Researcher: The target is a universal stress protein from a Planctomycetales bacterium.

Target sequence: MIRKIDFNTLLVPIDFSENSKAAFAQAIGLVSGDNPVVILLHVIDSALPEFAETHDLGTREQIAQRMRERAGRLLTEYTEACPEGIEVDPIICEGRPFMEILQKADDFAVDAIVMSKVGRRGKVEELLFGSTAEKVLRGSTKPVLVLPSCD

Starting binder sequence: HSEPRLLVRVKIDGYTVEIYARDDEIYPELRDERGRLVKDVSEDYPNGLLREAFGPYFEVFMEIARDKARQ

The two are predicted to dock like this:
């Protein structure tokens, strides 16, 4: 007997782009079972507060705190839009996005990661970061659903 | 009192975007690869480059720059 894959707990990395918003909407439509959960994960790329400190815009800690406050306000929009019967759990952390995504997927024992194919991040000198989706795909031990751009 | 001062310089895609403070306000300037001021572009273009670079944190950086402009 072949059993259906059950998406009871899904992890959705959020960078607040239209593509990540579409990934969240898809995860809401996929999650099922008893007490379904969508974990919204935003990773503050630690390179950004470091960059700002290097340019004398404040201490790394002050800048990261402002970024955390901004991310919290943005995540509230997602959690307020959630349908009844689905728990949305917002999480903000700092680090390298792909590493934090992989670690959280393991820590929460998620059934899958749902993310956008396109993750054009901010590029101060284009060489700072590669594709987060590519690195997650290479390192994940969980199923990964990769959605196309919402062009 | 209106002597502009440089707050931050960012290299993006071969351009340099500089944010200046003047009269407690900020404004961007765009410089080419040789450091020459690119005239005849609206602020929308260097601000668009900054938005692409900083993503959801563009407003955070601009708020910080405005705070420094008042110091």
């Amino acid at each position: 007997m072949i059993r259906k894959i059950d998406f009871n707990t899904l992890l959705v990395p959020i960078d607040f782009s239209e593509n990540s918003k579409a990934a969240f909407a898809q995860a809401i439509g996929l999650v099922s079972g008893d007490n379904p959960v969508v974990i919204l994960l935003h990773v503050i790329d630690s390179a950004l507060p470091e960059f700002a400190e290097t340019h004398d815009l404040g201490t790394r800690e002050q800048i990261a705190q402002r970024m955390r406050e901004r991310a919290g306000r943005l995540l509230t929009e997602y959690t307020e839009a959630c349908p009844e019967g689905i728990e949305v759990d917002p999480i903000i952390c700092e680090g390298r996005p792909f590493m934090e995504i992989l670690q959280k997927a393991d820590d929460f024992a998620v059934d899958a990661i749902v993310m956008s194919k396109v993750g054009r991040r901010g590029k101060v000198e284009e060489l700072l970061f590669g594709s987060t989706a590519e690195k997650v795909l290479r390192g994940s031990t969980k199923p990964v659903l990769v959605l196309p751009s919402c062009d | 009192h209106s002597e502009p001062r440089l707050l931050v310089r960012v290299k993006i895609d071969g351009y340099t975007v500089e944010i200046y403070a003047r009269d407690d306000e900020i404004y961007p300037e765009l410089r080419d690869e040789r450091g020459r001021l690119v005239k005849d572009v609206s602020e929308d273009y260097p601000n668009g480059l900054l938005r692409e670079a900083f993503g959801p944190y563009f407003e955070v950086f601009m708020e910080i720059a405005r705070d420094k402009a008042r110091q």

Modeller: Every structure and every effect on binding described here comes from computation, not experiment.

Researcher: The first mutant has leucine in place of the binder's Phe61 and threonine in place of its Asp67. What happens?

Modeller: Both sit in helix 2, where Phe61 rests against target Ala52, Leu57 and Met67, and Asp67 forms a salt bridge with target Arg66. The modelled interaction gets much weaker than in the parent, the best design so far. No reliable pose emerges. Leucine may fill the hydrophobic site less well than a ring, but either change could be responsible.

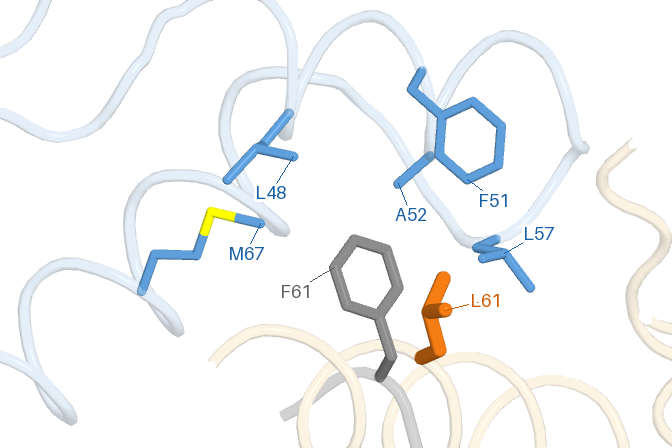
Leucine in place of Phe61, laid onto the parent's pose, with the old side chain gray, the new one orange and target Leu48, Phe51, Ala52, Leu57 and Met67 blue. In every panel, a dashed line is a polar contact in that particular model; the text follows the consensus of the predictions, so the two can differ.

Researcher: What about glutamate in place of Asp67, the partner of target Arg66?

Modeller: The modelled interface improves, and this becomes the parent. Glu67 keeps the salt bridge and binder Glu63 also pairs with that arginine, while binder Ile64 loses touch with target Ile63. The longer side chain may present the same charge at a more comfortable distance.

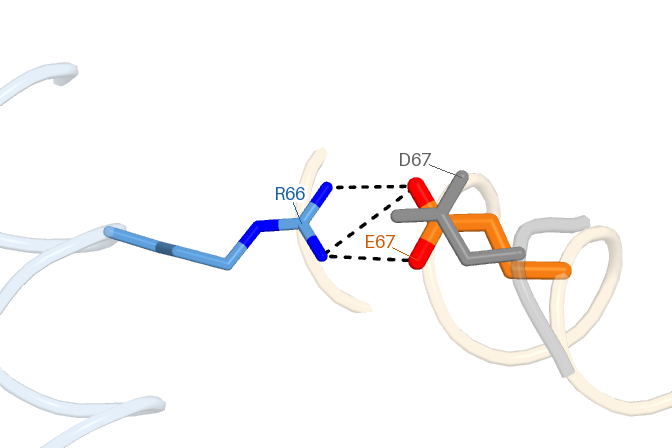
Glutamate in place of Asp67, with target Arg66.

Researcher: And valine in place of Ile12, with asparagine in place of Arg34?

Modeller: Ile12 is in strand 1 and Arg34 in a loop, neither in lasting contact with the target. The mutant is superior by the score, so both changes carry forward. The new residues make no lasting contact either, which leaves the gain unexplained and the credit unassigned.

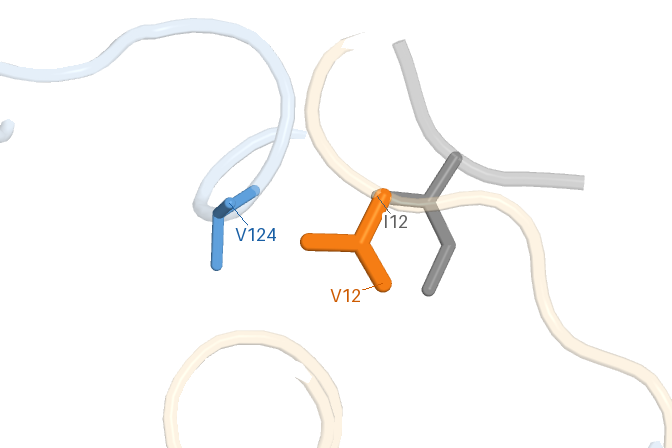
Valine in place of Ile12, with target Val124.

Researcher: What does alanine in place of the binder's Glu52 do?

Modeller: This helix 1 glutamate only grazes target Arg121. The modelled interaction is about as strong as before, and the parent stays. The alanine brushes target Arg120, and binder Ile64 regains target Ile63. The acidic side chain seems to contribute little in this parent.

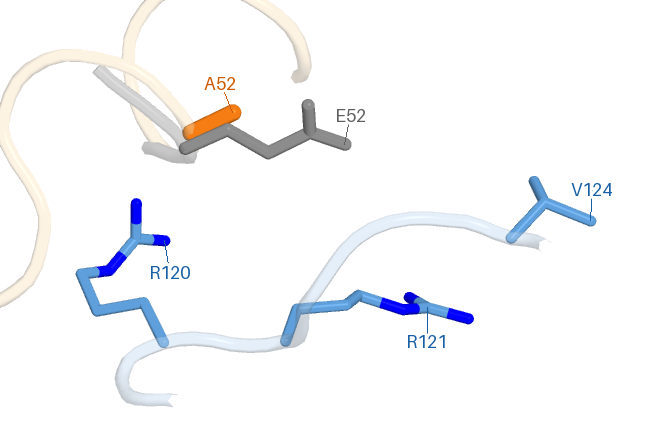
Alanine in place of Glu52, with target Arg120, Arg121 and Val124.

Researcher: How about phenylalanine in place of Ala65?

Modeller: Ala65, in helix 2, has no consistent partner on the target. The modelled interaction gets stronger, and the change is kept. Phe65 lies against target Leu57, while binder Phe54 gains target Leu48 and binder Ile64 gains target Ile63. In strand 1, Val8, Arg9 and Val10 lose their respective contacts with target Leu57, His55 and Phe51. The ring probably covers hydrophobic surface that alanine is too short to reach.

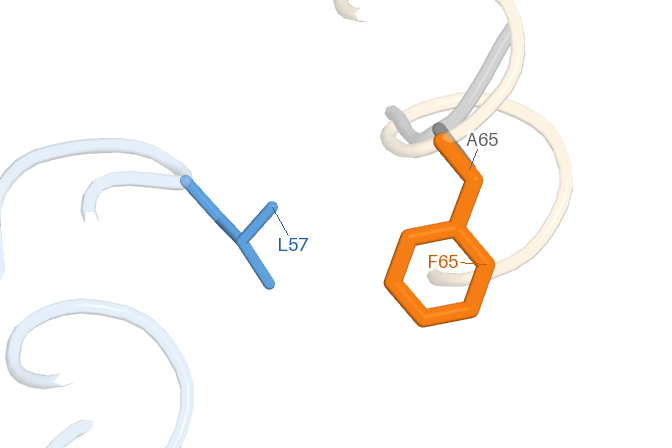
Phenylalanine in place of Ala65, with target Leu57.

Researcher: And alanine in place of Glu33?

Modeller: That binder loop residue makes no sustained contact with the target. The mutant is level with the parent by the score and is not kept. Alanine finds no partner either, as expected for a position outside the interface.

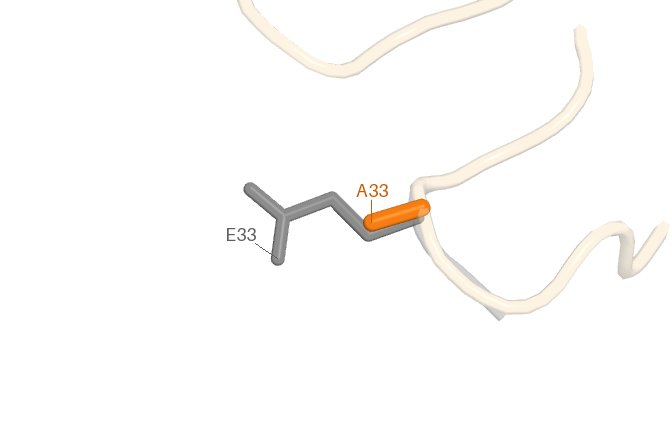
Alanine in place of Glu33, with no target residue near enough to draw.

Researcher: What follows from lysine in place of Arg51 and arginine in place of Phe61?

Modeller: Arg51, in helix 1, skims target Arg120, and Phe61 now nestles against target Leu48, Ala52 and Met67. The modelled interface deteriorates sharply, with no dependable pose to inspect. Burying a charge among hydrophobic residues seems a likelier cause than the conservative lysine change, though the two are not separated.

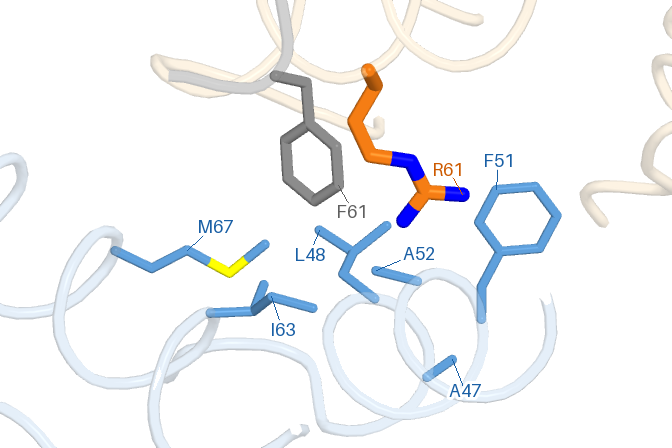
Arginine in place of Phe61, with target Leu48, Phe51, Ala52, Ile63 and Met67.

Researcher: How does tryptophan in place of Phe54 fare?

Modeller: From helix 1, Phe54 touches target Leu48 and Phe51. The modelled interaction hardly changes, so phenylalanine stays. Trp54 holds only target Phe51, and binder Phe61 trades target Leu48 for target Phe51 and Leu57. A larger aromatic apparently fits, but rearranges the packing without adding to it.

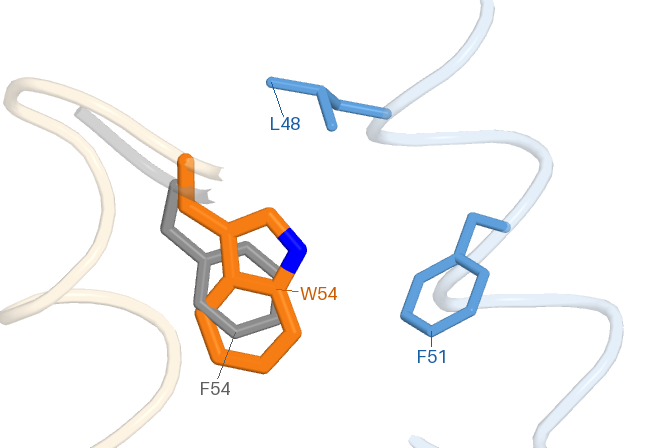
Tryptophan in place of Phe54, with target Leu48 and Phe51.

Researcher: What about aspartate in place of Ala53, with methionine in place of Phe54?

Modeller: In helix 1, Ala53 makes a backbone hydrogen bond to target Arg121, while its neighbour lies on target Leu48 and Phe51. This mutant is inferior by the score. Asp53 makes its backbone bond to target Arg120 instead, and Met54 loses both hydrophobic partners, merely grazing that arginine. Lost aromatic packing is a plausible cause, although the aspartate may share the blame.

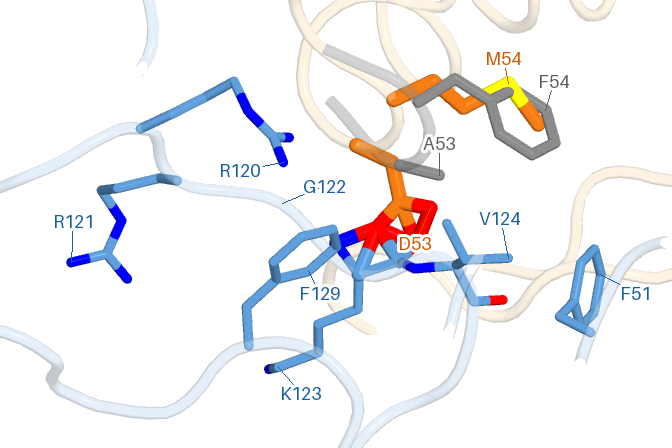
Aspartate in place of Ala53 and methionine in place of Phe54, with target residues including Phe51, Arg120 and Arg121.

Researcher: And methionine in place of the binder's Glu63?

Modeller: Glu63, in helix 2, forms a salt bridge with target Arg66. The modelled interface holds steady, and the parent is retained. Methionine only brushes the arginine, and binder Phe61 loses target Ala52. The bridge looks dispensable, perhaps because binder Glu67 pairs with the same residue.

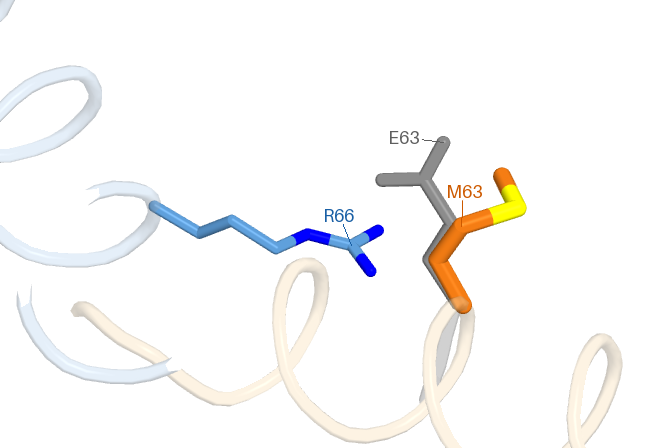
Methionine in place of Glu63, with target Arg66.

Researcher: What if that salt-bridging position has aspartate in place of Glu63?

Modeller: By the score it is about equal to the parent, which stays. Aspartate keeps the charge but scarcely reaches target Arg66, presumably because it is shorter. That again suggests this bridge adds little.

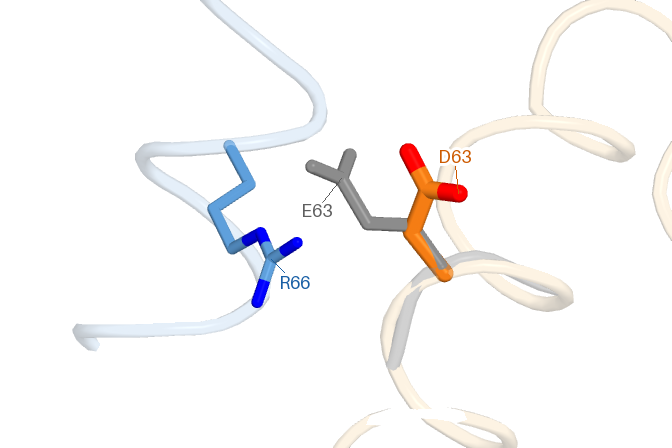
Aspartate in place of Glu63, with target Arg66.

Researcher: What happens with tryptophan in place of Val10 and valine in place of Tyr57?

Modeller: Val10, in strand 1, lightly touches target Phe51. Tyr57, in the loop between the helices, hydrogen-bonds to target His42 and lies against it and target Met67 and Arg70. The modelled interaction gets far weaker. The binder shifts, with Trp10 on target Phe51 and His55 and Val57 on target Leu48. Binder Phe54 loses that leucine, and binder Glu52 loses its backbone bond to target Arg120. Removing the tyrosine may remove an anchor, though the bulky tryptophan could also displace the binder.

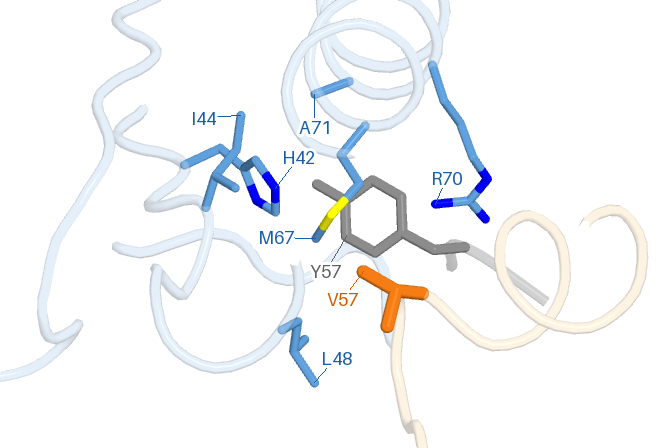
Valine in place of Tyr57, with target His42, Ile44, Leu48, Met67, Arg70 and Ala71.

Researcher: How about tyrosine in place of Phe61 and histidine in place of Lys68?

Modeller: Phe61 contacts target Leu48, Ala52 and Met67. Lys68, further along helix 2, engages target Asp56 through a salt bridge and a hydrogen bond to its backbone. The modelled interaction is essentially unchanged, and neither change is kept. Tyr61 preserves the packing and hydrogen-bonds to the backbone of target Leu48. His68 rests on target Leu57 and bonds to its backbone. Keeping a ring at 61 probably preserves the fit, although the two changes could offset each other.

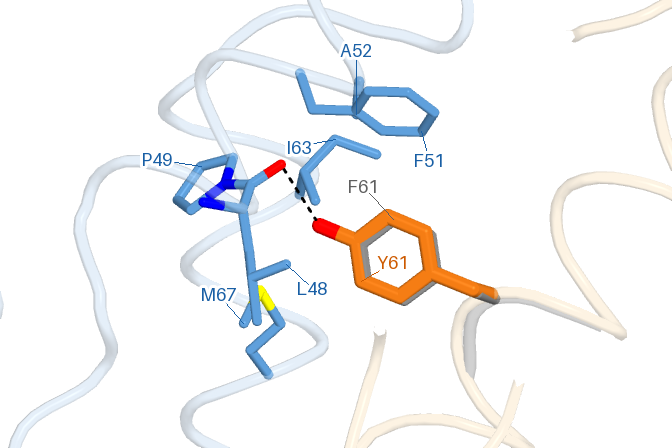
Tyrosine in place of Phe61, with target residues including Leu48, Ala52 and Met67.

Researcher: And asparagine in place of Glu63, which pairs with target Arg66?

Modeller: The modelled interface neither improves nor deteriorates appreciably, so glutamate remains. Asn63 makes only glancing contact with the arginine, and binder Phe61 loses target Ala52. Charge at this position appears optional.

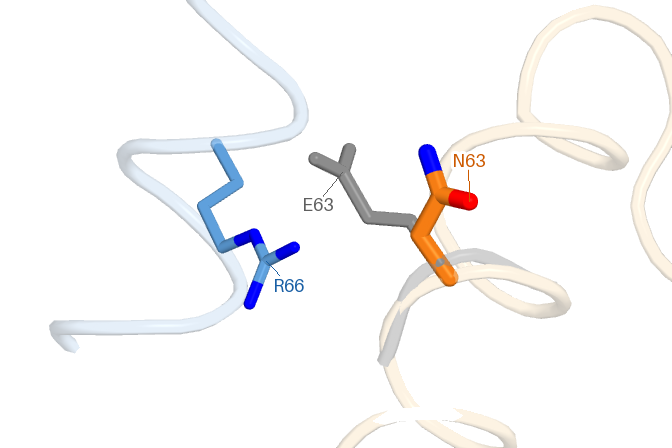
Asparagine in place of Glu63, with target Arg66.

Researcher: What do alanine in place of Gly55 and arginine in place of Phe65 do?

Modeller: Gly55, in the loop after helix 1, skims target Arg120, and Phe65 covers target Leu57. The mutant is far inferior by the score and cannot be placed reliably on the target. The loop may need a backbone shape that glycine adopts easily, or arginine may suit the leucine surface poorly, or both.

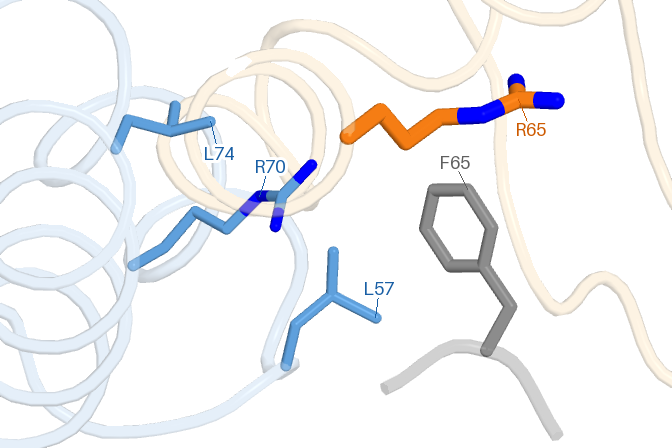
Arginine in place of Phe65, laid onto the parent's pose, with target Leu57, Arg70 and Leu74.

Researcher: What about asparagine in place of Tyr57, with histidine in place of Lys68?

Modeller: Tyr57 sits among target His42, Met67 and Arg70, and Lys68 holds target Asp56. The modelled interface deteriorates greatly. Asn57 touches target Leu48 and Met67 but lacks the hydrogen bond to target His42, while His68 leans on target Leu57. Binder Phe61 also exchanges target Met67 for Phe51. Since His68 is tolerated alongside Tyr61, the likelier culprit is asparagine, which lacks tyrosine's ring and reach.

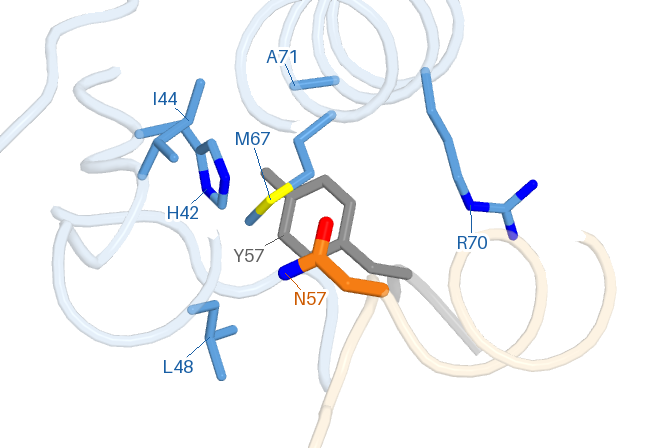
Asparagine in place of Tyr57, with target His42, Ile44, Leu48, Met67, Arg70 and Ala71.

Researcher: And asparagine in place of Tyr57, with methionine in place of Phe65?

Modeller: In the parent, the tyrosine bonds to target His42 and the phenylalanine meets target Leu57. The modelled interaction gets much weaker. Met65 still reaches that leucine, but Asn57 again settles on target Leu48 and Met67. Binder Pro56 loses both its packing against target Phe16 and its backbone bond to target Arg70. This points to the tyrosine seating the loop, though it is never changed alone.

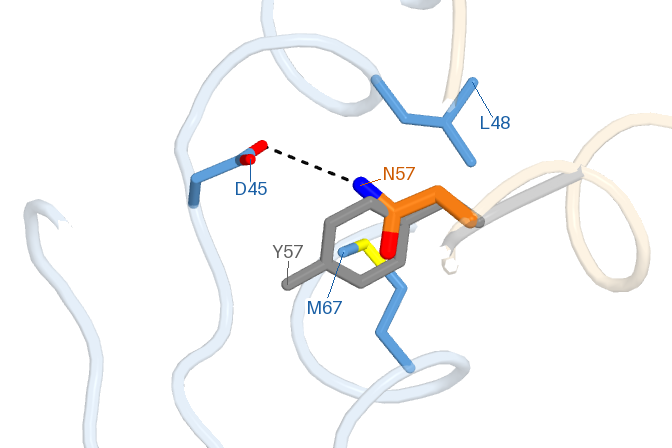
Asparagine in place of Tyr57, with the parent laid onto the new pose beside target Asp45, Leu48 and Met67.

Researcher: How does alanine in place of Gly55 fare with tyrosine in place of Phe65?

Modeller: The glycine lies just within reach of target Arg120, and the phenylalanine rests on target Leu57. By the score the mutant is greatly inferior, and no trustworthy pose results. Tyrosine keeps a ring at 65, so suspicion falls on the loop alanine shared by both Gly55 mutants, although neither isolates it.

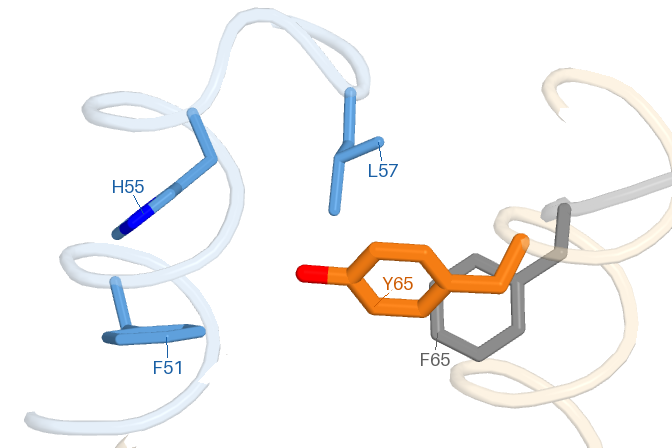
Tyrosine in place of Phe65, with target Phe51, His55 and Leu57.

Researcher: What about alanine in place of Val8 and phenylalanine in place of Tyr27?

Modeller: Val8, in strand 1, touches target Phe51 and His55, while Tyr27, in strand 3, has no lasting target contact. The modelled interface improves, and both changes are kept. Ala8 retains target His55, binder Val10 and Phe61 gain contact with target Phe51, and Phe27 stays out of the interface. The smaller residue may let its neighbours close around the target's ring, but an indirect effect of Phe27 is possible too.

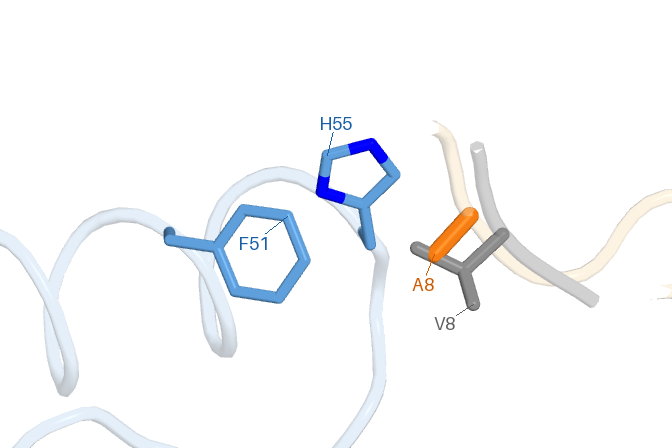
Alanine in place of Val8, with target Phe51 and His55.

Researcher: Which design is best overall?

Modeller: That mutant, which is far superior to the starting binder by the score and has a confidently predicted interface. It carries Ala8, Val12, Phe27, Asn34, Phe65 and Glu67.

Its sequence is: HSEPRLLARVKVDGYTVEIYARDDEIFPELRDENGRLVKDVSEDYPNGLLREAFGPYFEVFMEIFREKARQ

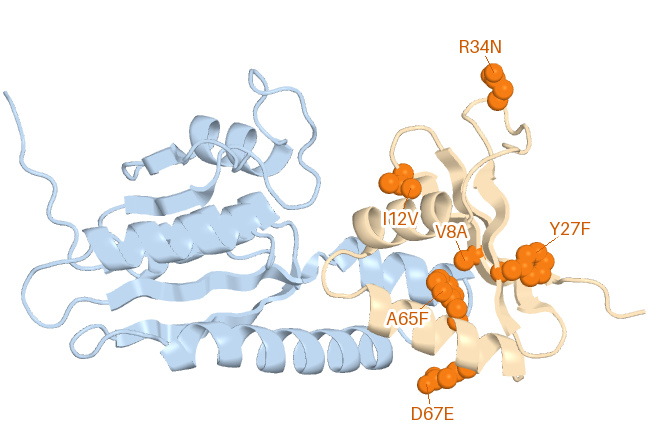
The whole final complex, with the target pale blue, the binder pale orange and side chains that differ from the start as orange spheres.

Researcher: So what does this target want from a binder?

Modeller: The predictions favor aromatic rings over the hydrophobic patch formed by target Leu48, Phe51, Ala52, Leu57, Ile63 and Met67. On the binder, that means phenylalanine or tryptophan at 54, phenylalanine or perhaps tyrosine at 61, and phenylalanine at 65. They also favor keeping the binder's Gly55, Pro56 and Tyr57 loop, with the proline against target Phe16 and the tyrosine bonded to target His42.

Around that core, glutamate is preferred to aspartate at binder position 67, facing target Arg66, and a small residue at binder position 8 may help. The binder's acids at 33, 52 and 63 appear replaceable. The things to avoid, all inferred from paired changes, are losing the ring at binder positions 54, 57 or 61, putting a charge against the hydrophobic patch, and adding a side chain at Gly55.